Variants of a minibinder against a bacterial CopC domain-containing protein

Target, a bacterial CopC domain-containing protein: MFNKTSIAAVTLIAATLGAGVAYAHPEFQSAEPAAGKSSAPPKQIRILFNESVIPQFSGIELKDQDGKAIATGKATTDPTNKKLMIVPLKDQLTPGDYRVEWHAVSDDTHKVKGSYTFGVAR

Starting minibinder: SEIDEEDVEETRKFLPPENRPLISRLSPRLLRRLIRKYKRLRKWARGVGTAEGEEAGRARLAKQARKLAAEGEAEAAAQQQQ

Predicted structure:
């Protein structure tokens, strides 16, 4: 006999102490401009994650090869793909190497940080 | 493990008014999950400190409350085999 009113169900997640449970963390999958590659000057930075992110809690810092911060616009997600974070650039980038330091908060509210580099040719 | 009534009230107040009744439909297990999500969303919303962040937090908590209510209904239906 099932008794829905007397015993609170304990989820499998609650029964395993956190070391054994891997909650989903946003994982970087790809970017445009592509990580480790050179391209023409981009108008935006696009980062694809393995799960949906909350753009209001996510973002990037873009730095040139001297570590100088470069202004960017506000992070959004693509309306049809919430895994795709889009950050517009305010000014055209000069040729050189750039570092993207990103942070992402997923729908399950876990935060992850990472970084990658890309180059601008010409 | 034990549900704090202050946590329940804070979670309820953070929800859009139309979603507040969903709290009473959740089992203690599901209510604990909603409260945990609320605390994480509150942390992020306070960290950014903008109206847009608050709205994103409220919308996400409402989505979670609806999801958990549906999960609870599915569990109840499955348990009615007697």
């Amino acid at each position: 006999m099932f008794n829905k009113t007397s015993i609170a169900a304990v989820t499998l997640i609650a029964a395993t102490l956190g070391a054994g449970v891997a909650y989903a963390h946003p994982e970087f999958q790809s970017a445009e401009p592509a990580a480790g590659k050179s391209s023409a000057p981009p108008k935006q930075i696009r980062i694809l994650f393995n799960e949906s992110v909350i753009p209001q809690f996510s973002g990037i810092e873009l730095k040139d090869q001297d570590g100088k911060a470069i202004a960017t616009g506000k992070a959004t997600t693509d309306p049809t793909n919430k895994k795709l974070m889009i950050v517009p650039l305010k000014d055209q980038l000069t040729p050189g190497d750039y570092r993207v330091e990103w942070h992402a908060v997923s729908d399950d509210t876990h935060k992850v940080k990472g970084s990658y580099t890309f180059g601008v040719a010409r | 493990s034990e549900i704090d009534e202050e946590d329940v009230e804070e979670t309820r107040k953070f929800l859009p008014p139309e979603n507040r009744p969903l709290i009473s439909r959740l089992s203690p297990r599901l209510l604990r999950r909603l409260i945990r999500k609320y605390k994480r969303l509150r942390k992020w919303a306070r960290g950014v400190g903008t109206a847009e962040g608050e709205e994103a937090g409220r919308a996400r908590l409402a989505k979670q409350a609806r999801k958990l209510a549906a999960e609870g209904e599915a569990e109840a239906a499955a348990q009615q085999q007697q």

All structures and binding outcomes here are predictions from modeled interfaces, not measurements.

1. The swap R60K, in the binder's fourth helix, ranks worse than the start. Neither version settles into a reliable position on the target, so contacts cannot explain the difference. The start remains the working design.

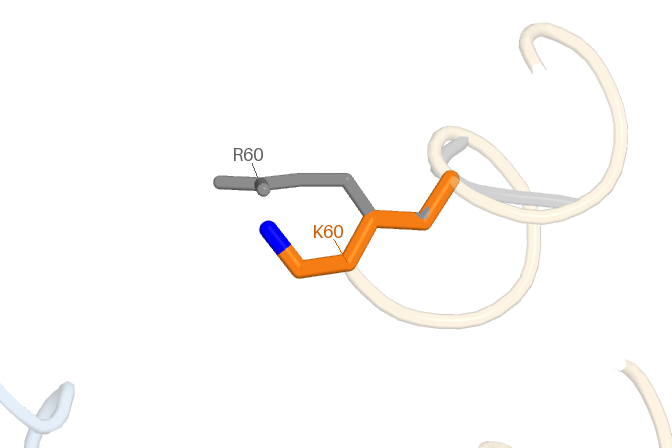
R60K, with the old binder overlaid on the new pose, the old side chain gray and the new orange; target residues, otherwise blue, are too distant to appear. Each close-up shows one of several predicted models, with close polar atoms joined by dashes; only those that persist from model to model count as bonds in the text.

2. W44Y, in the third helix, is predicted to bind far more tightly. The binder now has a defined placement: its tyrosine lies against target F57, V105 and K111 and hydrogen-bonds to the backbone of target T109. The smaller ring, tipped with a hydroxyl, plausibly fits this partly nonpolar patch better than tryptophan. This mutant becomes the working design.

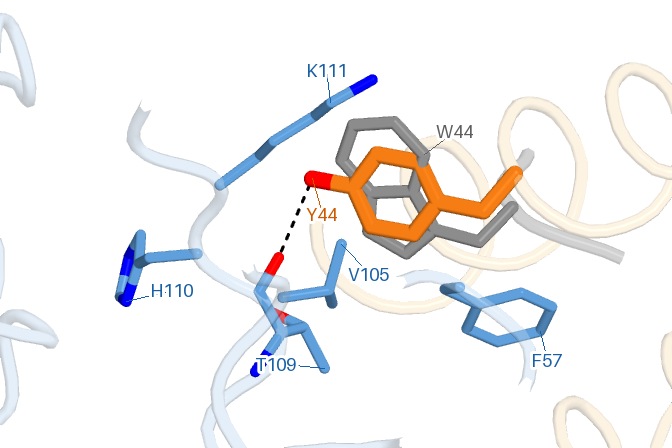
W44Y beside target F57, V105, T109, H110 and K111.

3. With Y44E, A62G and Q80A, computed binding goes down sharply. The complex becomes uncertain, and of the three replaced residues only Y44 had steady target contacts. Losing its ring may matter, but glycine could also loosen the fourth helix, and this mutant cannot separate the effects.

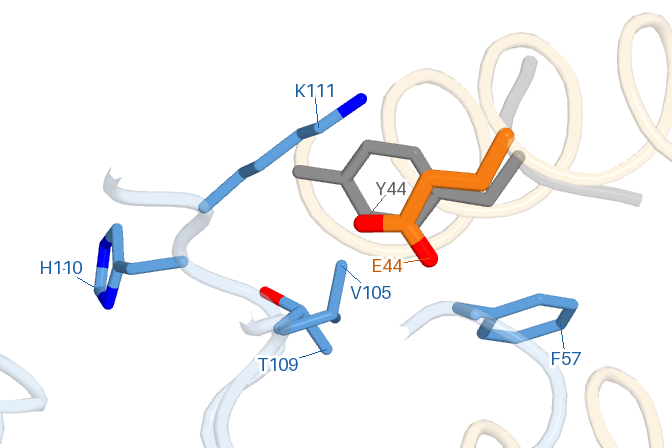
Y44E overlaid on the earlier pose, near target F57, V105, T109 and K111.

4. Combining R40S, L41F and Q64Y gives a poorer predicted binder. R40 hydrogen-bonds to target T109 and H110, whereas the short serine only rests against T109. Phenylalanine keeps leucine's contacts with target F57 and T109, but Y64 loses glutamine's hydrogen bond to the target D107 backbone. Binder A45 also leaves F57, and binder K63 loses its salt bridge to D107. The thinner polar network is a likely cause.

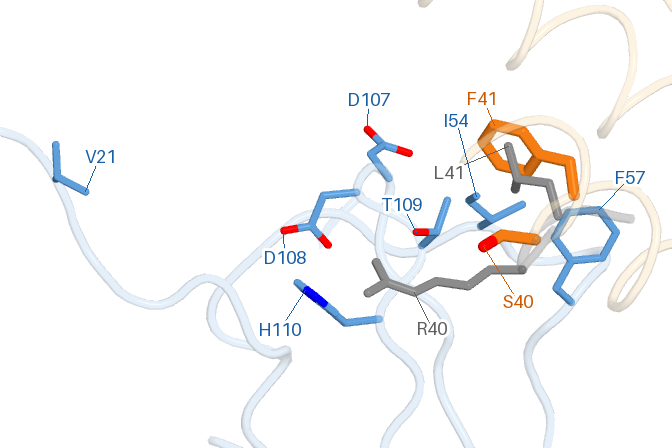
L41F and R40S near target F57, D108, T109 and H110.

5. Together, P21R, K37V and R60T are predicted to strengthen binding. V37 still touches target T109 but gives up lysine's salt bridge and backbone hydrogen bond to target D108. T60 stays against target I54 without arginine's salt bridge to target D107. Position 21, in the second helix, has no lasting contact either way. These losses do not explain the gain. All three swaps are carried forward.

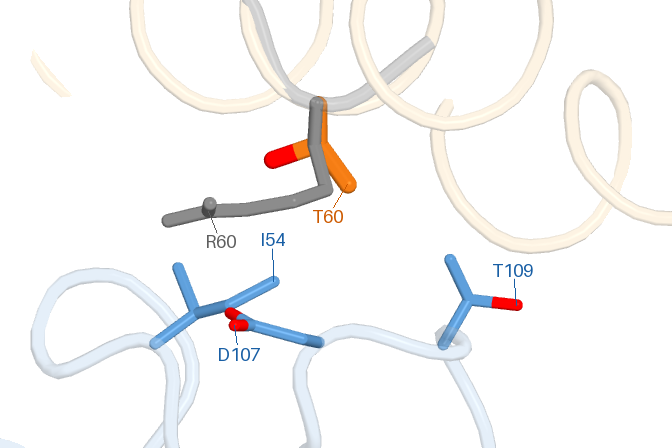
R60T with target I54, D107 and T109.

6. V8I and E10A leave computed binding about the same. Both lie in the first helix and make no stable target contact before or after, which probably explains the tolerance. Neither is kept.

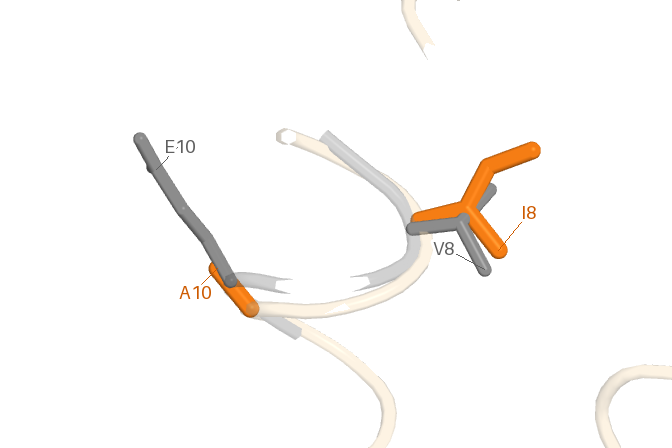
V8I and E10A, with no target residue near enough to draw.

7. The mutant carrying G53Y and K63R in the fourth helix ranks worse. Tyrosine presses on target Q56 and F57, which glycine only grazes, and arginine preserves the salt bridge to target D107. Binder E52 gains a salt bridge to target K74 and binder Q64 a hydrogen bond to D107, but binder A45 loses F57. Despite the added contacts, the bulky ring may disturb how the third helix sits.

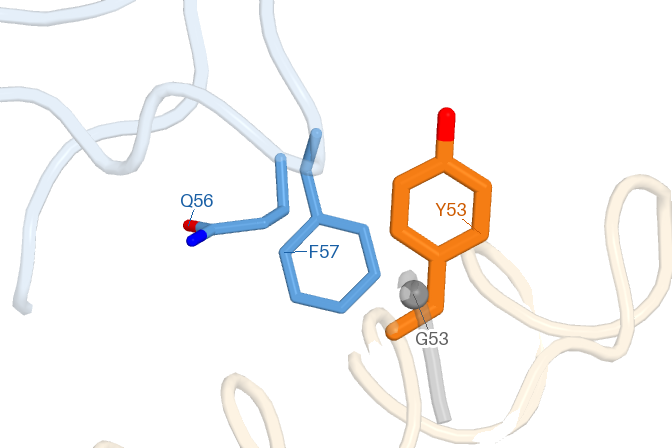
G53Y beside target Q56 and F57.

8. A59R, also in the fourth helix, makes little difference to predicted binding. Alanine has no steady partner, and arginine merely brushes target Q56, apparently too lightly to matter. The working design is unchanged.

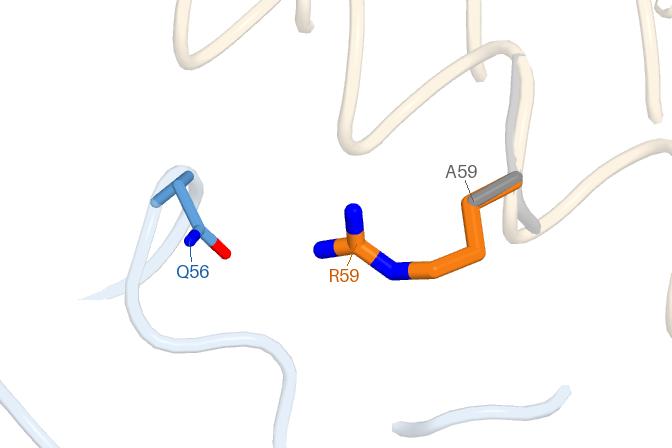
A59R near target Q56, with the old binder overlaid on the new pose.

9. With V37K and G47E in the third helix, computed binding goes up. The restored lysine keeps contact with target T109 and again hydrogen-bonds to the target D108 backbone, which valine's side chain cannot do. E47 just reaches target K111, while binder A56 loses target F57. The regained bond may help, as may replacing a flexible glycine within a helix, but neither effect is isolated. Both swaps enter the working design.

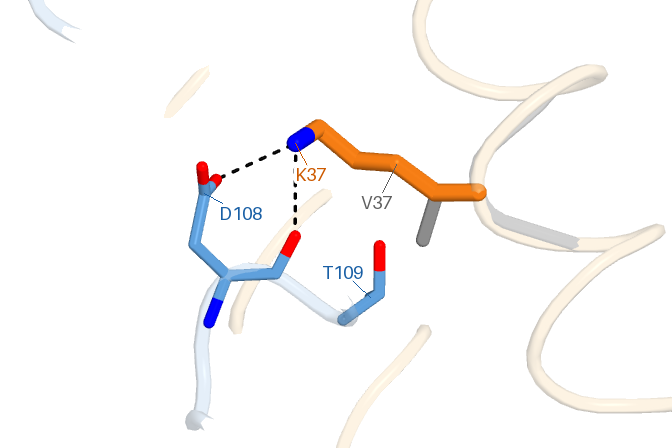
V37K near target D108 and T109, with the old binder overlaid on the new pose.

10. Y44E paired with A45I ranks about level with the working design. Glutamate still lies against target F57, V105 and K111, trading tyrosine's hydrogen bond to the target T109 backbone for a salt bridge with K111. Isoleucine, like alanine, touches F57. The charge pair or the larger neighbor may compensate for the ring, so glutamate alone need not cause the drop seen in mutant 3. The pair is not adopted.

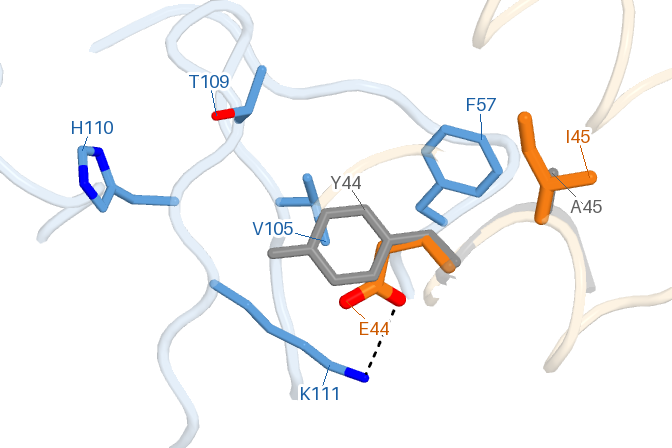
Y44E and A45I among target F57, V105, T109 and K111.

11. A mutant with K37A, L41V and V48K is predicted to bind more weakly. Binder positions 37 and 41 still touch target T109, but the bond to the target D108 backbone disappears. K48 exchanges valine's contact with target F57 for packing and a backbone hydrogen bond at target Q56. Binder E52 gains target Q56 and K74, and binder A56 regains F57, while binder A45 and Q64 lose target F57 and D107, respectively. The new contacts seem not to repay the losses.

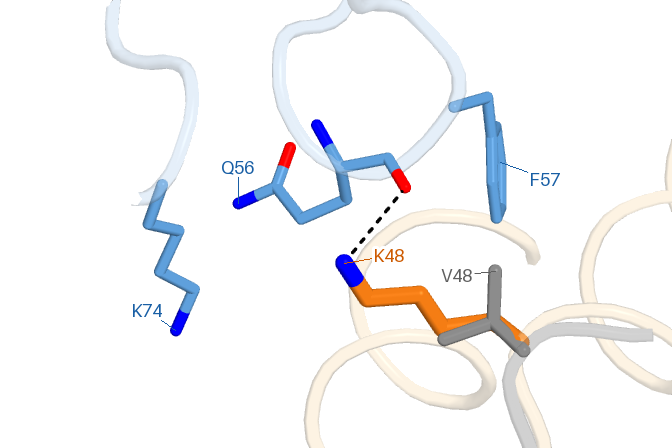
V48K near target Q56, F57 and K74, with the old binder overlaid on the new pose.

12. R40L, A45G and V48E, all in the third helix, are predicted to weaken binding. Leucine touches target T109 but loses arginine's hydrogen bond there and its contact with target H110. G45 scarcely reaches target F57, and E48 sets a charge against that nonpolar ring in place of valine. Any of these could contribute.

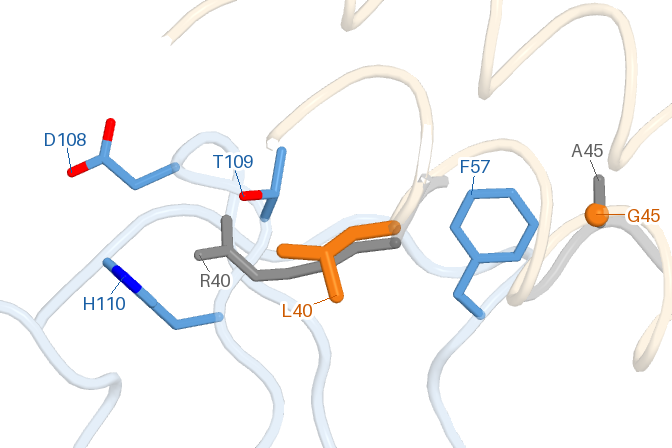
R40L and A45G with target F57, D108, T109 and H110.

13. V48Y, E52T and Q64Y yield a far poorer predicted binder. Y48 retains target F57, adds target H103 and hydrogen-bonds to target K111, while binder Y44 gains packing on target T109. Position 52 still only skims target Q56. The clear loss, as in mutant 4, is Q64's bond to the target D107 backbone, though the contacts do not account for so large a drop.

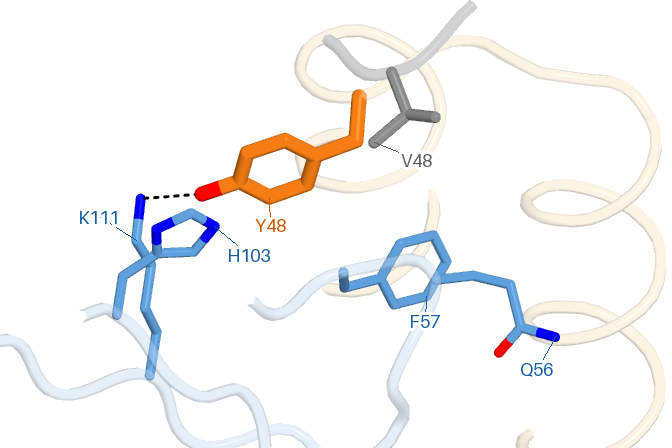
V48Y among target Q56, F57, H103 and K111.

14. Computed binding goes down with R40S and Y44F. Phenylalanine preserves the packing against target F57, V105 and K111 but lacks the hydroxyl that bonds to the target T109 backbone. Serine loses arginine's hold on T109 and target H110, leaving a faint touch on T109. Both swaps remove hydrogen bonding to the same residue, suggesting that it is an important anchor.

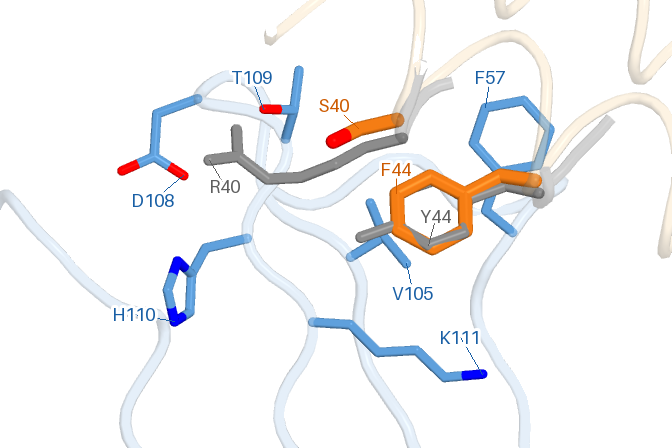
Y44F and R40S near target F57, V105, T109, H110 and K111.

15. The single swap E52Y, in the fourth helix, ranks far worse. Glutamate has only a glancing contact with target Q56, yet with tyrosine the binder has no dependable placement. Added bulk or lost charge may be responsible, but the contacts leave the cause open.

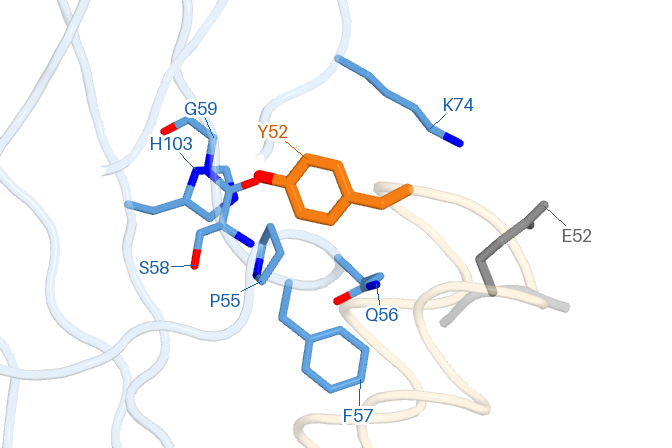
E52Y overlaid on the earlier pose, near target Q56, F57, K74 and H103.

16. With R33H, R40P and A45T in the third helix, the design is predicted to bind more weakly. Position 33 has no steady contact in either form. Proline loses arginine's hydrogen bond to target T109 and its packing on target H110, and may distort the helix. Threonine hardly meets target F57, against which alanine rests. The working design stands.

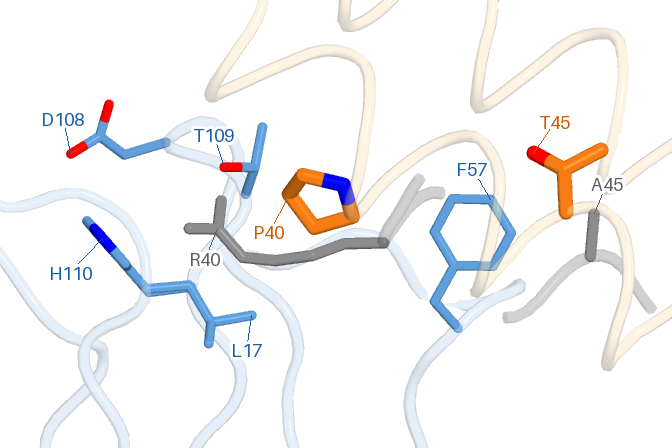
R40P and A45T with target F57, D108, T109 and H110.

The best design overall is mutant 9, which differs from the start by P21R, W44Y, G47E and R60T and is predicted to bind far more tightly.

Final sequence: SEIDEEDVEETRKFLPPENRRLISRLSPRLLRRLIRKYKRLRKYAREVGTAEGEEAGRATLAKQARKLAAEGEAEAAAQQQQ

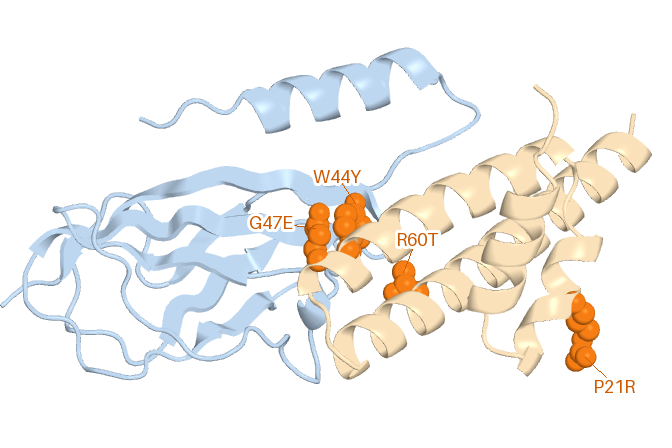
The final complex, with the target pale blue, the binder pale orange and side chains that differ from the start as orange spheres.

The predictions favor a third helix that combines nonpolar packing around target F57 with hydrogen bonds to target D108 and T109. Tyrosine at binder position 44 does both and has the clearest support, far outranking tryptophan, although glutamate is tolerated alongside I45. Nonpolar A45 and V48 cover F57, L41 meets T109, and the long donors K37 and R40 reach the D108 backbone and T109, respectively. On the binder's fourth helix, A56 and T60 rest on target Q56 and I54, while positively charged K63 and the Q64 amide hold target D107.

The predictions disfavor tyrosine at binder position 52. Combined swaps also argue, less directly, against replacing R40, placing charged residues at 48, or putting tyrosine at 48, 53 or 64. On this surface, extra contacts alone are a poor guide to predicted binding.